# A minibinder against the beta sliding clamp of Enterobacterales

Target sequence: MPKNPDKTLEAGCDLLKQAFARAAILSNEKFRGVRLYVSQNQLKITANNPEQEEAEEILDVSYDGTEMEIGFNVSYVLDVLNALKCEDVRLLLTDSVSSVQIEDGASQAAAYVVMPMRL

Starting binder: GENEPEVIRNLKKILKKLREVKIKRLVLIMPIEELPTEEDVRRAVEENRDEIERILRRFAERNGFDADKIKVIVEVADNGEEIAVYVIFEPEN

The two are predicted to dock like this:
Amino acid sequence: MPKNPDKTLEAGCDLLKQAFARAAILSNEKFRGVRLYVSQNQLKITANNPEQEEAEEILDVSYDGTEMEIGFNVSYVLDVLNALKCEDVRLLLTDSVSSVQIEDGASQAAAYVVMPMRL
Amino acid sequence: GENEPEVIRNLKKILKKLREVKIKRLVLIMPIEELPTEEDVRRAVEENRDEIERILRRFAERNGFDADKIKVIVEVADNGEEIAVYVIFEPEN
């Protein structure tokens, strides 16, 4: 694994999980997509609901890479965060069409890789 | 190509851009959109098990893992909304 890839995001695991869980409330059975927008020390999470409802969560995170946007099925991200049971998480991002790698911020013993959702 | 089962296409896609990892455990999560039921996805996995295992073994070898000491588990999960295939690499013993 490259040290400090240009798109590495670190955040409190529980805070991130709660933000995704709140975004998931606006998702429905037909549309489980969330959009992540990362910018300097900020993560914005929006629920991508084609029925014109949007929710927005804005979090302070550690991120000093270039801005990017990527979509996921919120359920799989939550599954990973629940499985990690860690204090801080690390998300390794590449581009809007590549999988995200998610790890315990204090460990490289395991990696979870989630394919993105096209939104 | 287009004639490949979705599970094979997704597996090749998720592995293609995977960043180098120094890991003891890797979990890949690949949603399946083209098949309507968990049973259909389980059948596709079983029908393609040999090819899935060959792809994963070649990936392990190219990335410096000892393929003979890596256990590969393929699971199908249905969360009530979507179906996904989970591929788990972990060391034996």

All structures and outcomes described here are computed predictions, and none comes from an experiment.

## The first helix, its loop and the first strand

What does K17D, in the binder's first helix, do to the starting design?

Computed binding goes up sharply, and this mutant becomes the template, the best design so far, on which further substitutions are made and judged. Lys17 forms a salt bridge with target Asp95, whereas Asp17 rests against target Ser98 and Ser99 and hydrogen-bonds to the backbone and side chain of Ser99. Binder Lys13 also gains a hydrogen bond to the target's Val97 backbone and contact with its Met115. A short carboxylate probably suits this serine-bearing loop better than a long, flexible lysine.

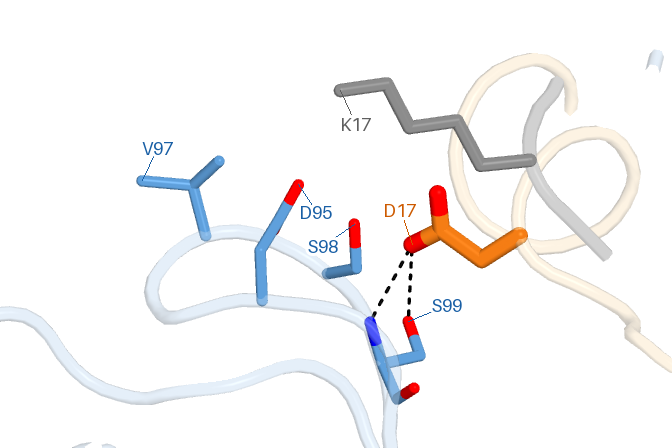
K17D, with the old side chain in gray, the new one in orange, and target Asp95, Val97, Ser98 and Ser99 in blue. Each close-up shows one of several predicted models, with close polar atoms joined by dashes; only those that persist from model to model count as bonds in the text.

How does L18F fare in the loop just after that helix?

Predicted affinity is essentially unchanged, so the template keeps Leu18. Leucine lies against target Val113, while phenylalanine meets target Gln101 instead, and binder Ile23 picks up contact with target Ala109. The exchange appears to be roughly even.

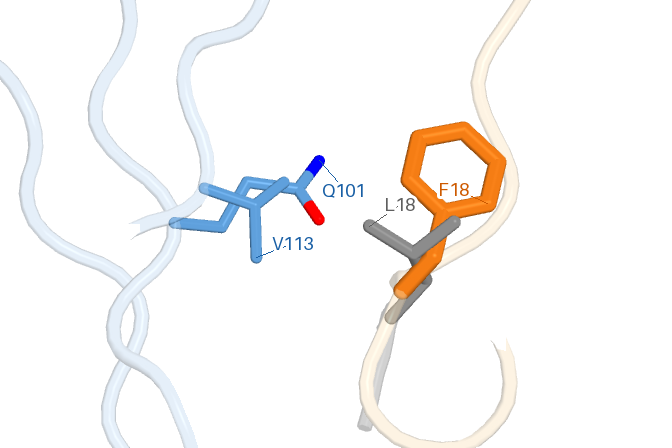
L18F beside target Gln101 and Val113.

What happens with R25L in the binder's first strand?

The substitution is predicted to be severely damaging and is dropped. Arg25 pairs its backbone with target Ala109 and Ala111, sits against target Ala110 and hydrogen-bonds to target Tyr112. The mutant cannot be placed reliably on the target, so there are no new contacts to compare. Leucine could in principle make the same backbone bonds, which hints that the long, polar side chain matters, but the cause remains open.

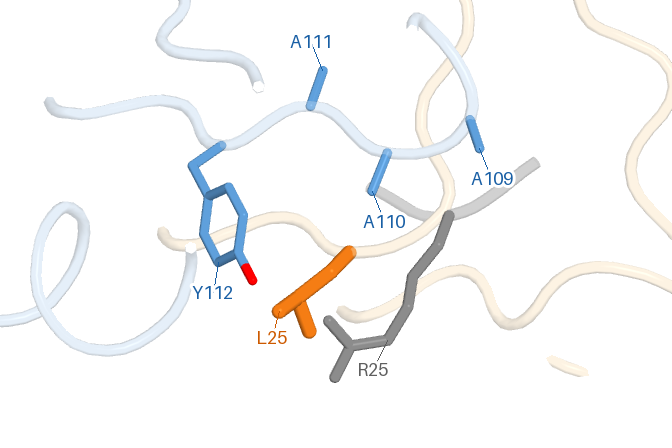
The R25L site with target Ala109, Ala110, Ala111 and Tyr112.

Back in the loop, what is the effect of R19V?

It is predicted to be tolerated, without benefit, and Arg19 stays. Valine gives up arginine's hydrogen bonds to the target's Thr8 and to the backbone of its Lys7 and Leu93, and binder Lys24 loses its backbone pairing with target Ala109. Contact with target Leu92 survives, as does the bond from the binder's backbone to target Gln101. These may count for more than arginine's polar reach.

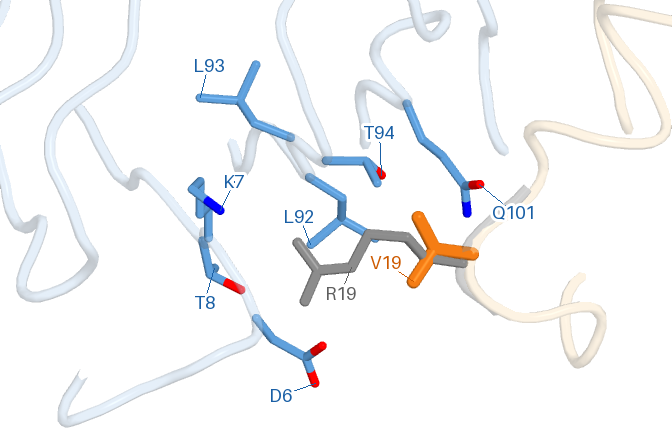
R19V among target Lys7, Thr8, Leu92, Leu93 and Gln101.

## The helix face and the sheet

How does the first helix respond to I14W?

The modelled interface deteriorates badly, and the template keeps Ile14. Isoleucine nestles against target Val113 and Met115. Tryptophan retains Met115 but leaves Val113, spreading over target Val97, Ser98, Ser99 and Pro116. Binder Asp17 meanwhile loses its hydrogen bonds and packing with Ser99, suggesting that the bulky ring crowds out a useful polar interaction.

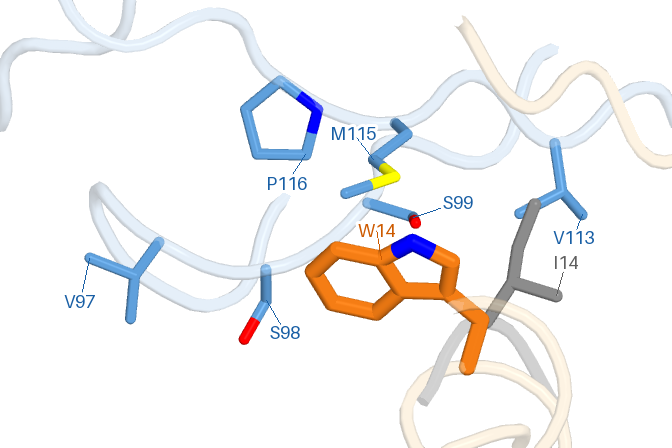
I14W with target Val97, Ser98, Ser99, Val113, Met115 and Pro116.

What does M30I do in the first strand?

This mutant is predicted to bind more weakly and is set aside. Both side chains touch target Met115, so the contacts do not explain the difference. Flexible methionine may settle there more easily than isoleucine, which branches next to the backbone.

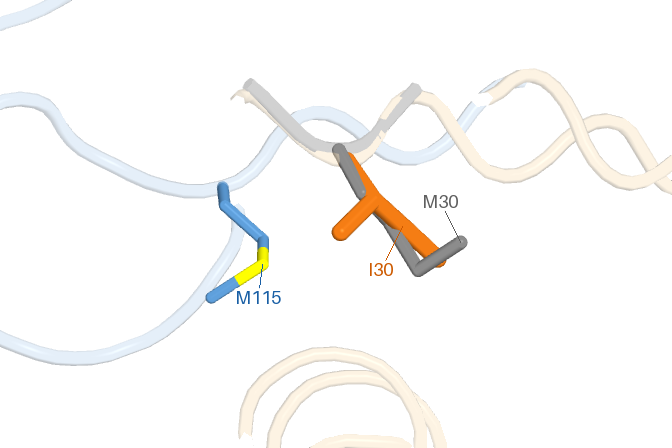
M30I next to target Met115.

And I83V, in the binder's third strand?

Computed binding holds steady, leaving the template as it is. Isoleucine and valine both merely graze target Tyr76, so shortening the side chain probably takes little from the interface.

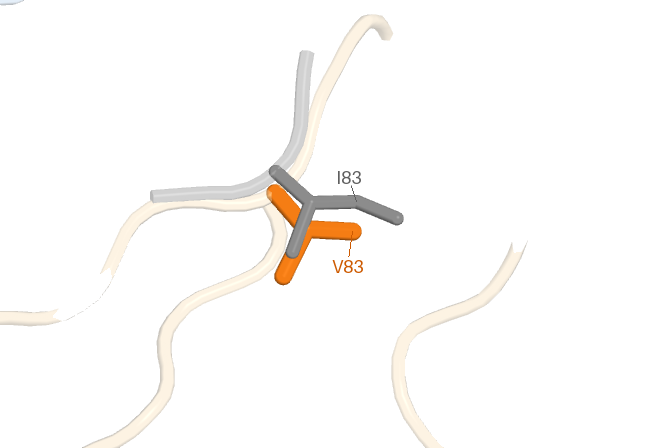
I83V, with no target residue near enough to be drawn.

Returning to the helix, what comes of I14L?

Predicted affinity decreases, so Ile14 remains. Leucine still reaches target Val113 and Met115, but binder Lys13 loses contact with Met115 and binder Leu18 with Val113. Since the two isomers are alike in size and hydrophobicity, shape is the likely cause, perhaps through its effect on neighbouring side chains.

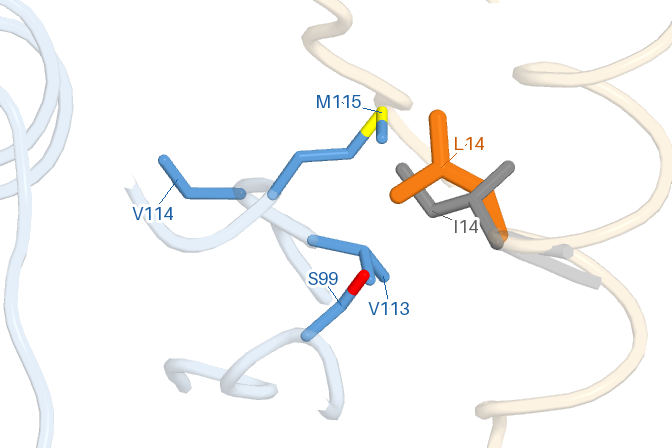
I14L near target Ser99, Val113, Val114 and Met115.

## From the loop before the third strand to the centre of the interface

What follows from N79F, in the loop leading to the binder's third strand?

The modelled interface is about as good as before, and the substitution is not kept. Asn79 only brushes target Asn73, Ser75 and Tyr76, while phenylalanine lies against the latter two. Binder Glu82 gains contact with target Arg32 and a hydrogen bond to Ser75, as binder Glu81 loses its packing against Arg32. Added contacts do not necessarily raise predicted affinity.

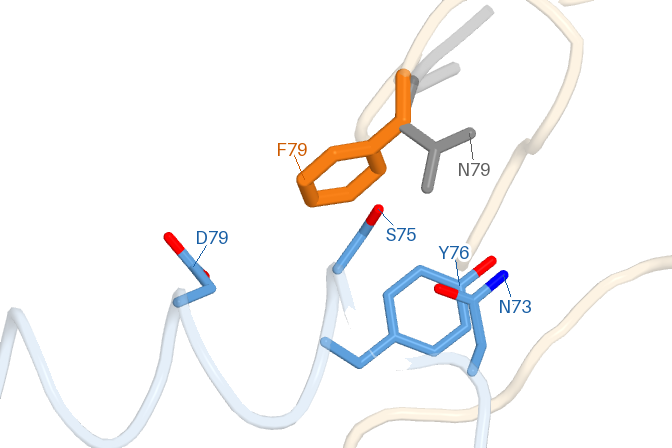
N79F with target Asn73, Ser75, Tyr76 and Asp79.

How does D17L, in the first helix, compare with the template?

Computed binding goes down steeply, and Asp17 is retained. Leucine has no side-chain group for hydrogen bonding and hardly reaches target Ser99, so aspartate's hold on that loop disappears. Binder Lys13 also comes away from target Met115. With both lysine and leucine well behind aspartate, the site appears to favor a short hydrogen-bond acceptor.

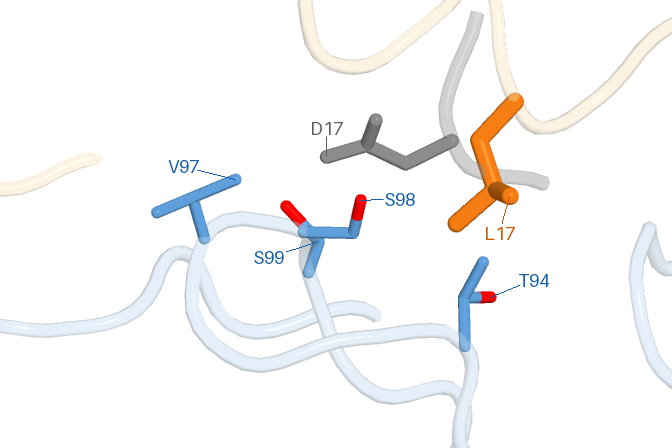
D17L facing target Thr94, Val97, Ser98 and Ser99.

What about V27P, in the middle of the first strand?

The mutant is predicted to bind far more weakly and is discarded. Val27 pairs its backbone with target Ala111 and Val113. Proline keeps the Val113 bond and the contact with target Tyr112, but it lacks an amide hydrogen, and the Ala111 bond is lost. Binder Lys24 and Arg25 also lose their pairing with target Ala109, so this end of the shared sheet seems to peel open.

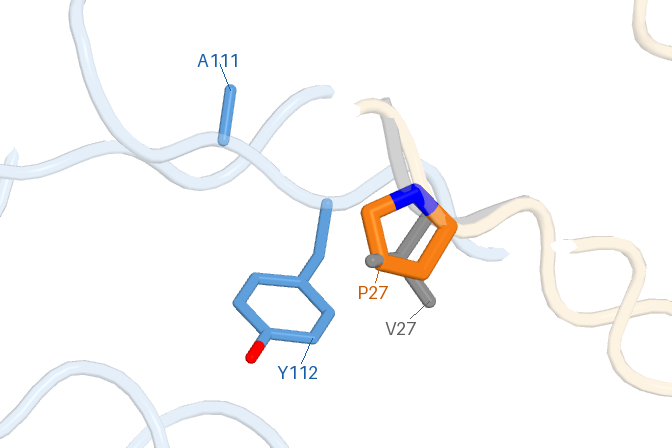
V27P opposite target Ala111 and Tyr112.

What does a charge in the helix, I14E, bring about?

Predicted affinity decreases greatly, and Ile14 stays. Glutamate hydrogen-bonds to target Ser99 and still touches target Met115, but leaves target Val113. Binder Lys13 loses its hold on the target's Val97 and Met115, and binder Asp17 its contact with target Ser98. A carboxylate is probably costly on this nonpolar patch, especially so near Asp17.

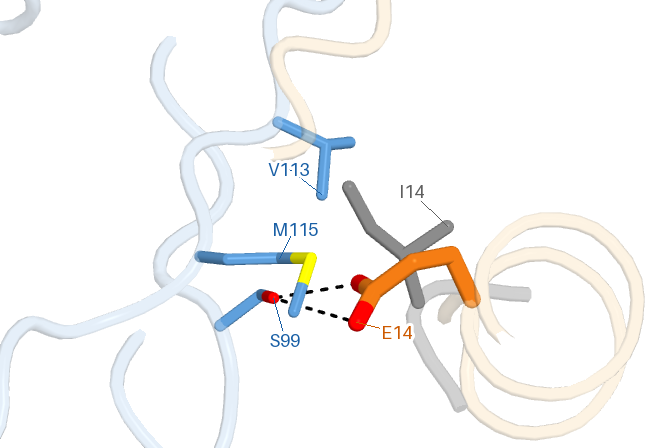
I14E with target Ser99, Val113 and Met115.

## The paired strand and its flanks

How does E82S fare in the loop before the third strand?

The modelled interface improves, and the template now carries E82S alongside K17D. Glu82 hydrogen-bonds to target Asn73, whereas serine bonds to target Tyr76. Binder Glu81 gains a hydrogen bond to target Ser75, while binder Tyr86 loses its bond to target Asp79. A small, neutral side chain may let the loop sit more comfortably at the start of this target helix.

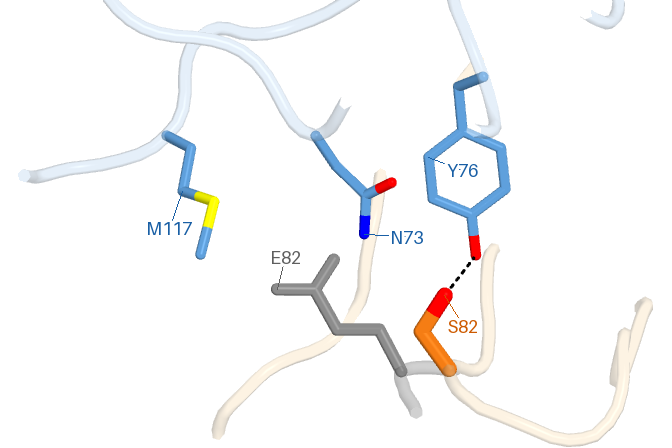
E82S near target Asn73, Tyr76 and Met117.

What is the result of I29L in the first strand?

It is predicted to be damaging, so the template keeps Ile29. Both residues lie against target Tyr76 and Val114 and pair with the backbone of target Val113 and Met115. Farther off, binder Arg19 loses a salt bridge with target Asp6 and its backbone bond to target Gln101. The local contacts offer no explanation, although isoleucine's greater preference for strands may contribute.

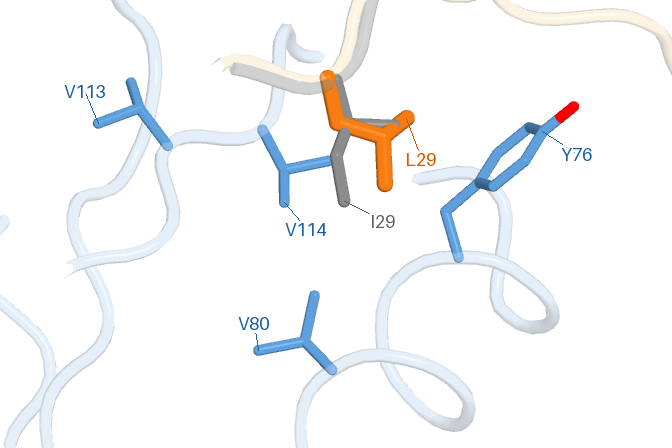
I29L among target Tyr76, Val80, Val113 and Val114.

What happens when I23G removes a side chain just ahead of the first strand?

The substitution is predicted to be advantageous and joins the template. Neither residue keeps up a contact with the target, so the effect is probably indirect. Binder Arg19 gains a hydrogen bond to target Thr94 and packing against target Gln101, and binder Lys24 bonds to target Gln108. In exchange, binder Arg25 loses its bond to target Tyr112, and binder Glu81 its salt bridge and packing with target Arg32. Glycine's backbone freedom may help the loop position its other residues.

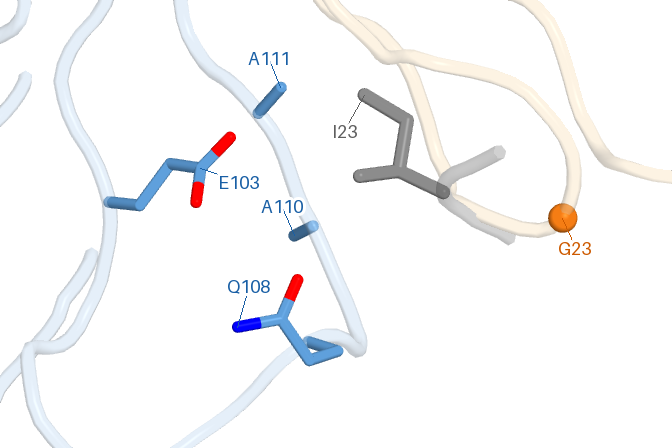
I23G with target Glu103, Gln108, Ala110 and Ala111.

In the same loop, what does R19Y do?

Predicted affinity stays about level, and Arg19 is kept. Tyrosine preserves contact with target Pro5 and Leu92 and the backbone bond to target Gln101, but not the hydrogen bonds to target Leu93 and Thr94. Binder Glu20 loses its backbone bond to Gln101, while binder Glu33 gains a salt bridge with target Arg118. As with valine, arginine's side-chain bonds look dispensable.

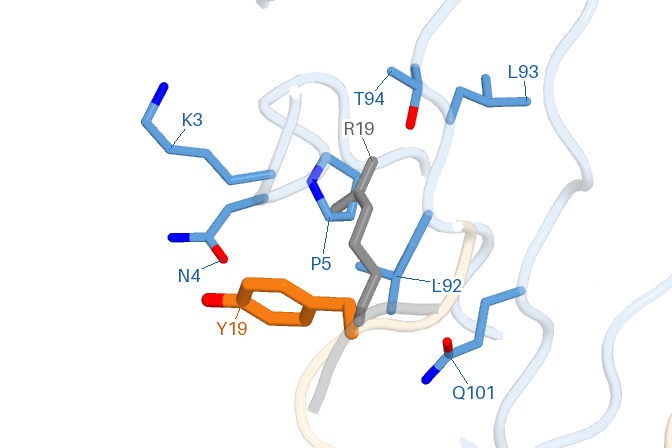
R19Y beside target Pro5, Leu92, Leu93, Thr94 and Gln101.

How does N10V fare in the first helix?

The mutant is predicted to bind about as tightly as the template and is not adopted. Asparagine and valine both rest on target Met115, and making this contact more hydrophobic has no evident benefit.

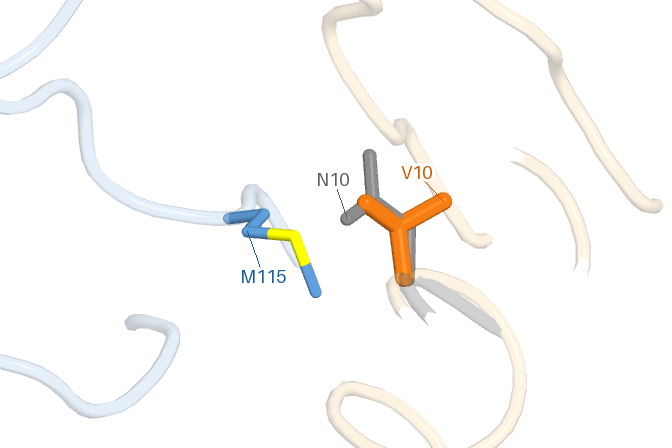
N10V next to target Met115.

## The whole interface

The best design combines K17D, I23G and E82S. It is predicted to bind far more tightly than the starting binder, and its interface is modelled with confidence.

Final binder: GENEPEVIRNLKKILKDLREVKGKRLVLIMPIEELPTEEDVRRAVEENRDEIERILRRFAERNGFDADKIKVIVEVADNGESIAVYVIFEPEN

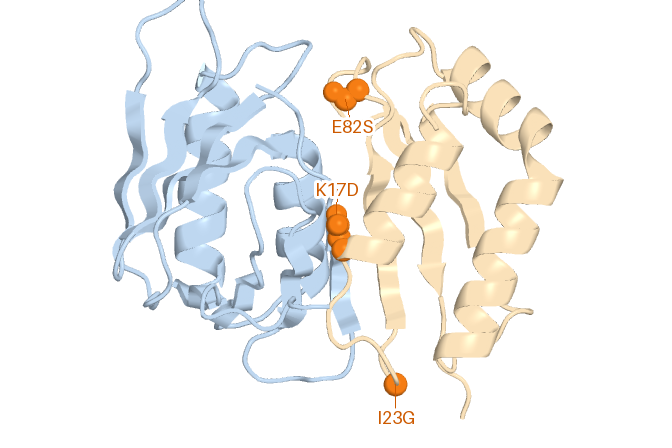
The final complex, with the target in pale blue, the binder in pale orange and the side chains that differ from the start as orange spheres.

The predictions favor a binder that extends the target's sheet, with the backbones of Arg25, Val27 and Ile29 pairing along target Ala109 to Met115. On this binder strand they prefer arginine to leucine at 25, valine to proline at 27, isoleucine to leucine at 29 and methionine to isoleucine at 30. In the binder's helix they favor nonpolar, beta-branched Ile14 over target Val113 and Met115, and the short acceptor Asp17 at target Ser99.

In the binder's loops, the predictions favor glycine at 23 and a small polar residue at 82. The partners there can shift: in the final model, Ser82 bonds to the target's Asn73 and Lys30 backbone. Binder positions 10, 18, 19, 79 and 83 tolerate the substitutions tried. What the predictions most strongly disfavor is interrupting the strand pairing, placing leucine at 17 or 25, and putting a bulky ring or a negative charge at 14.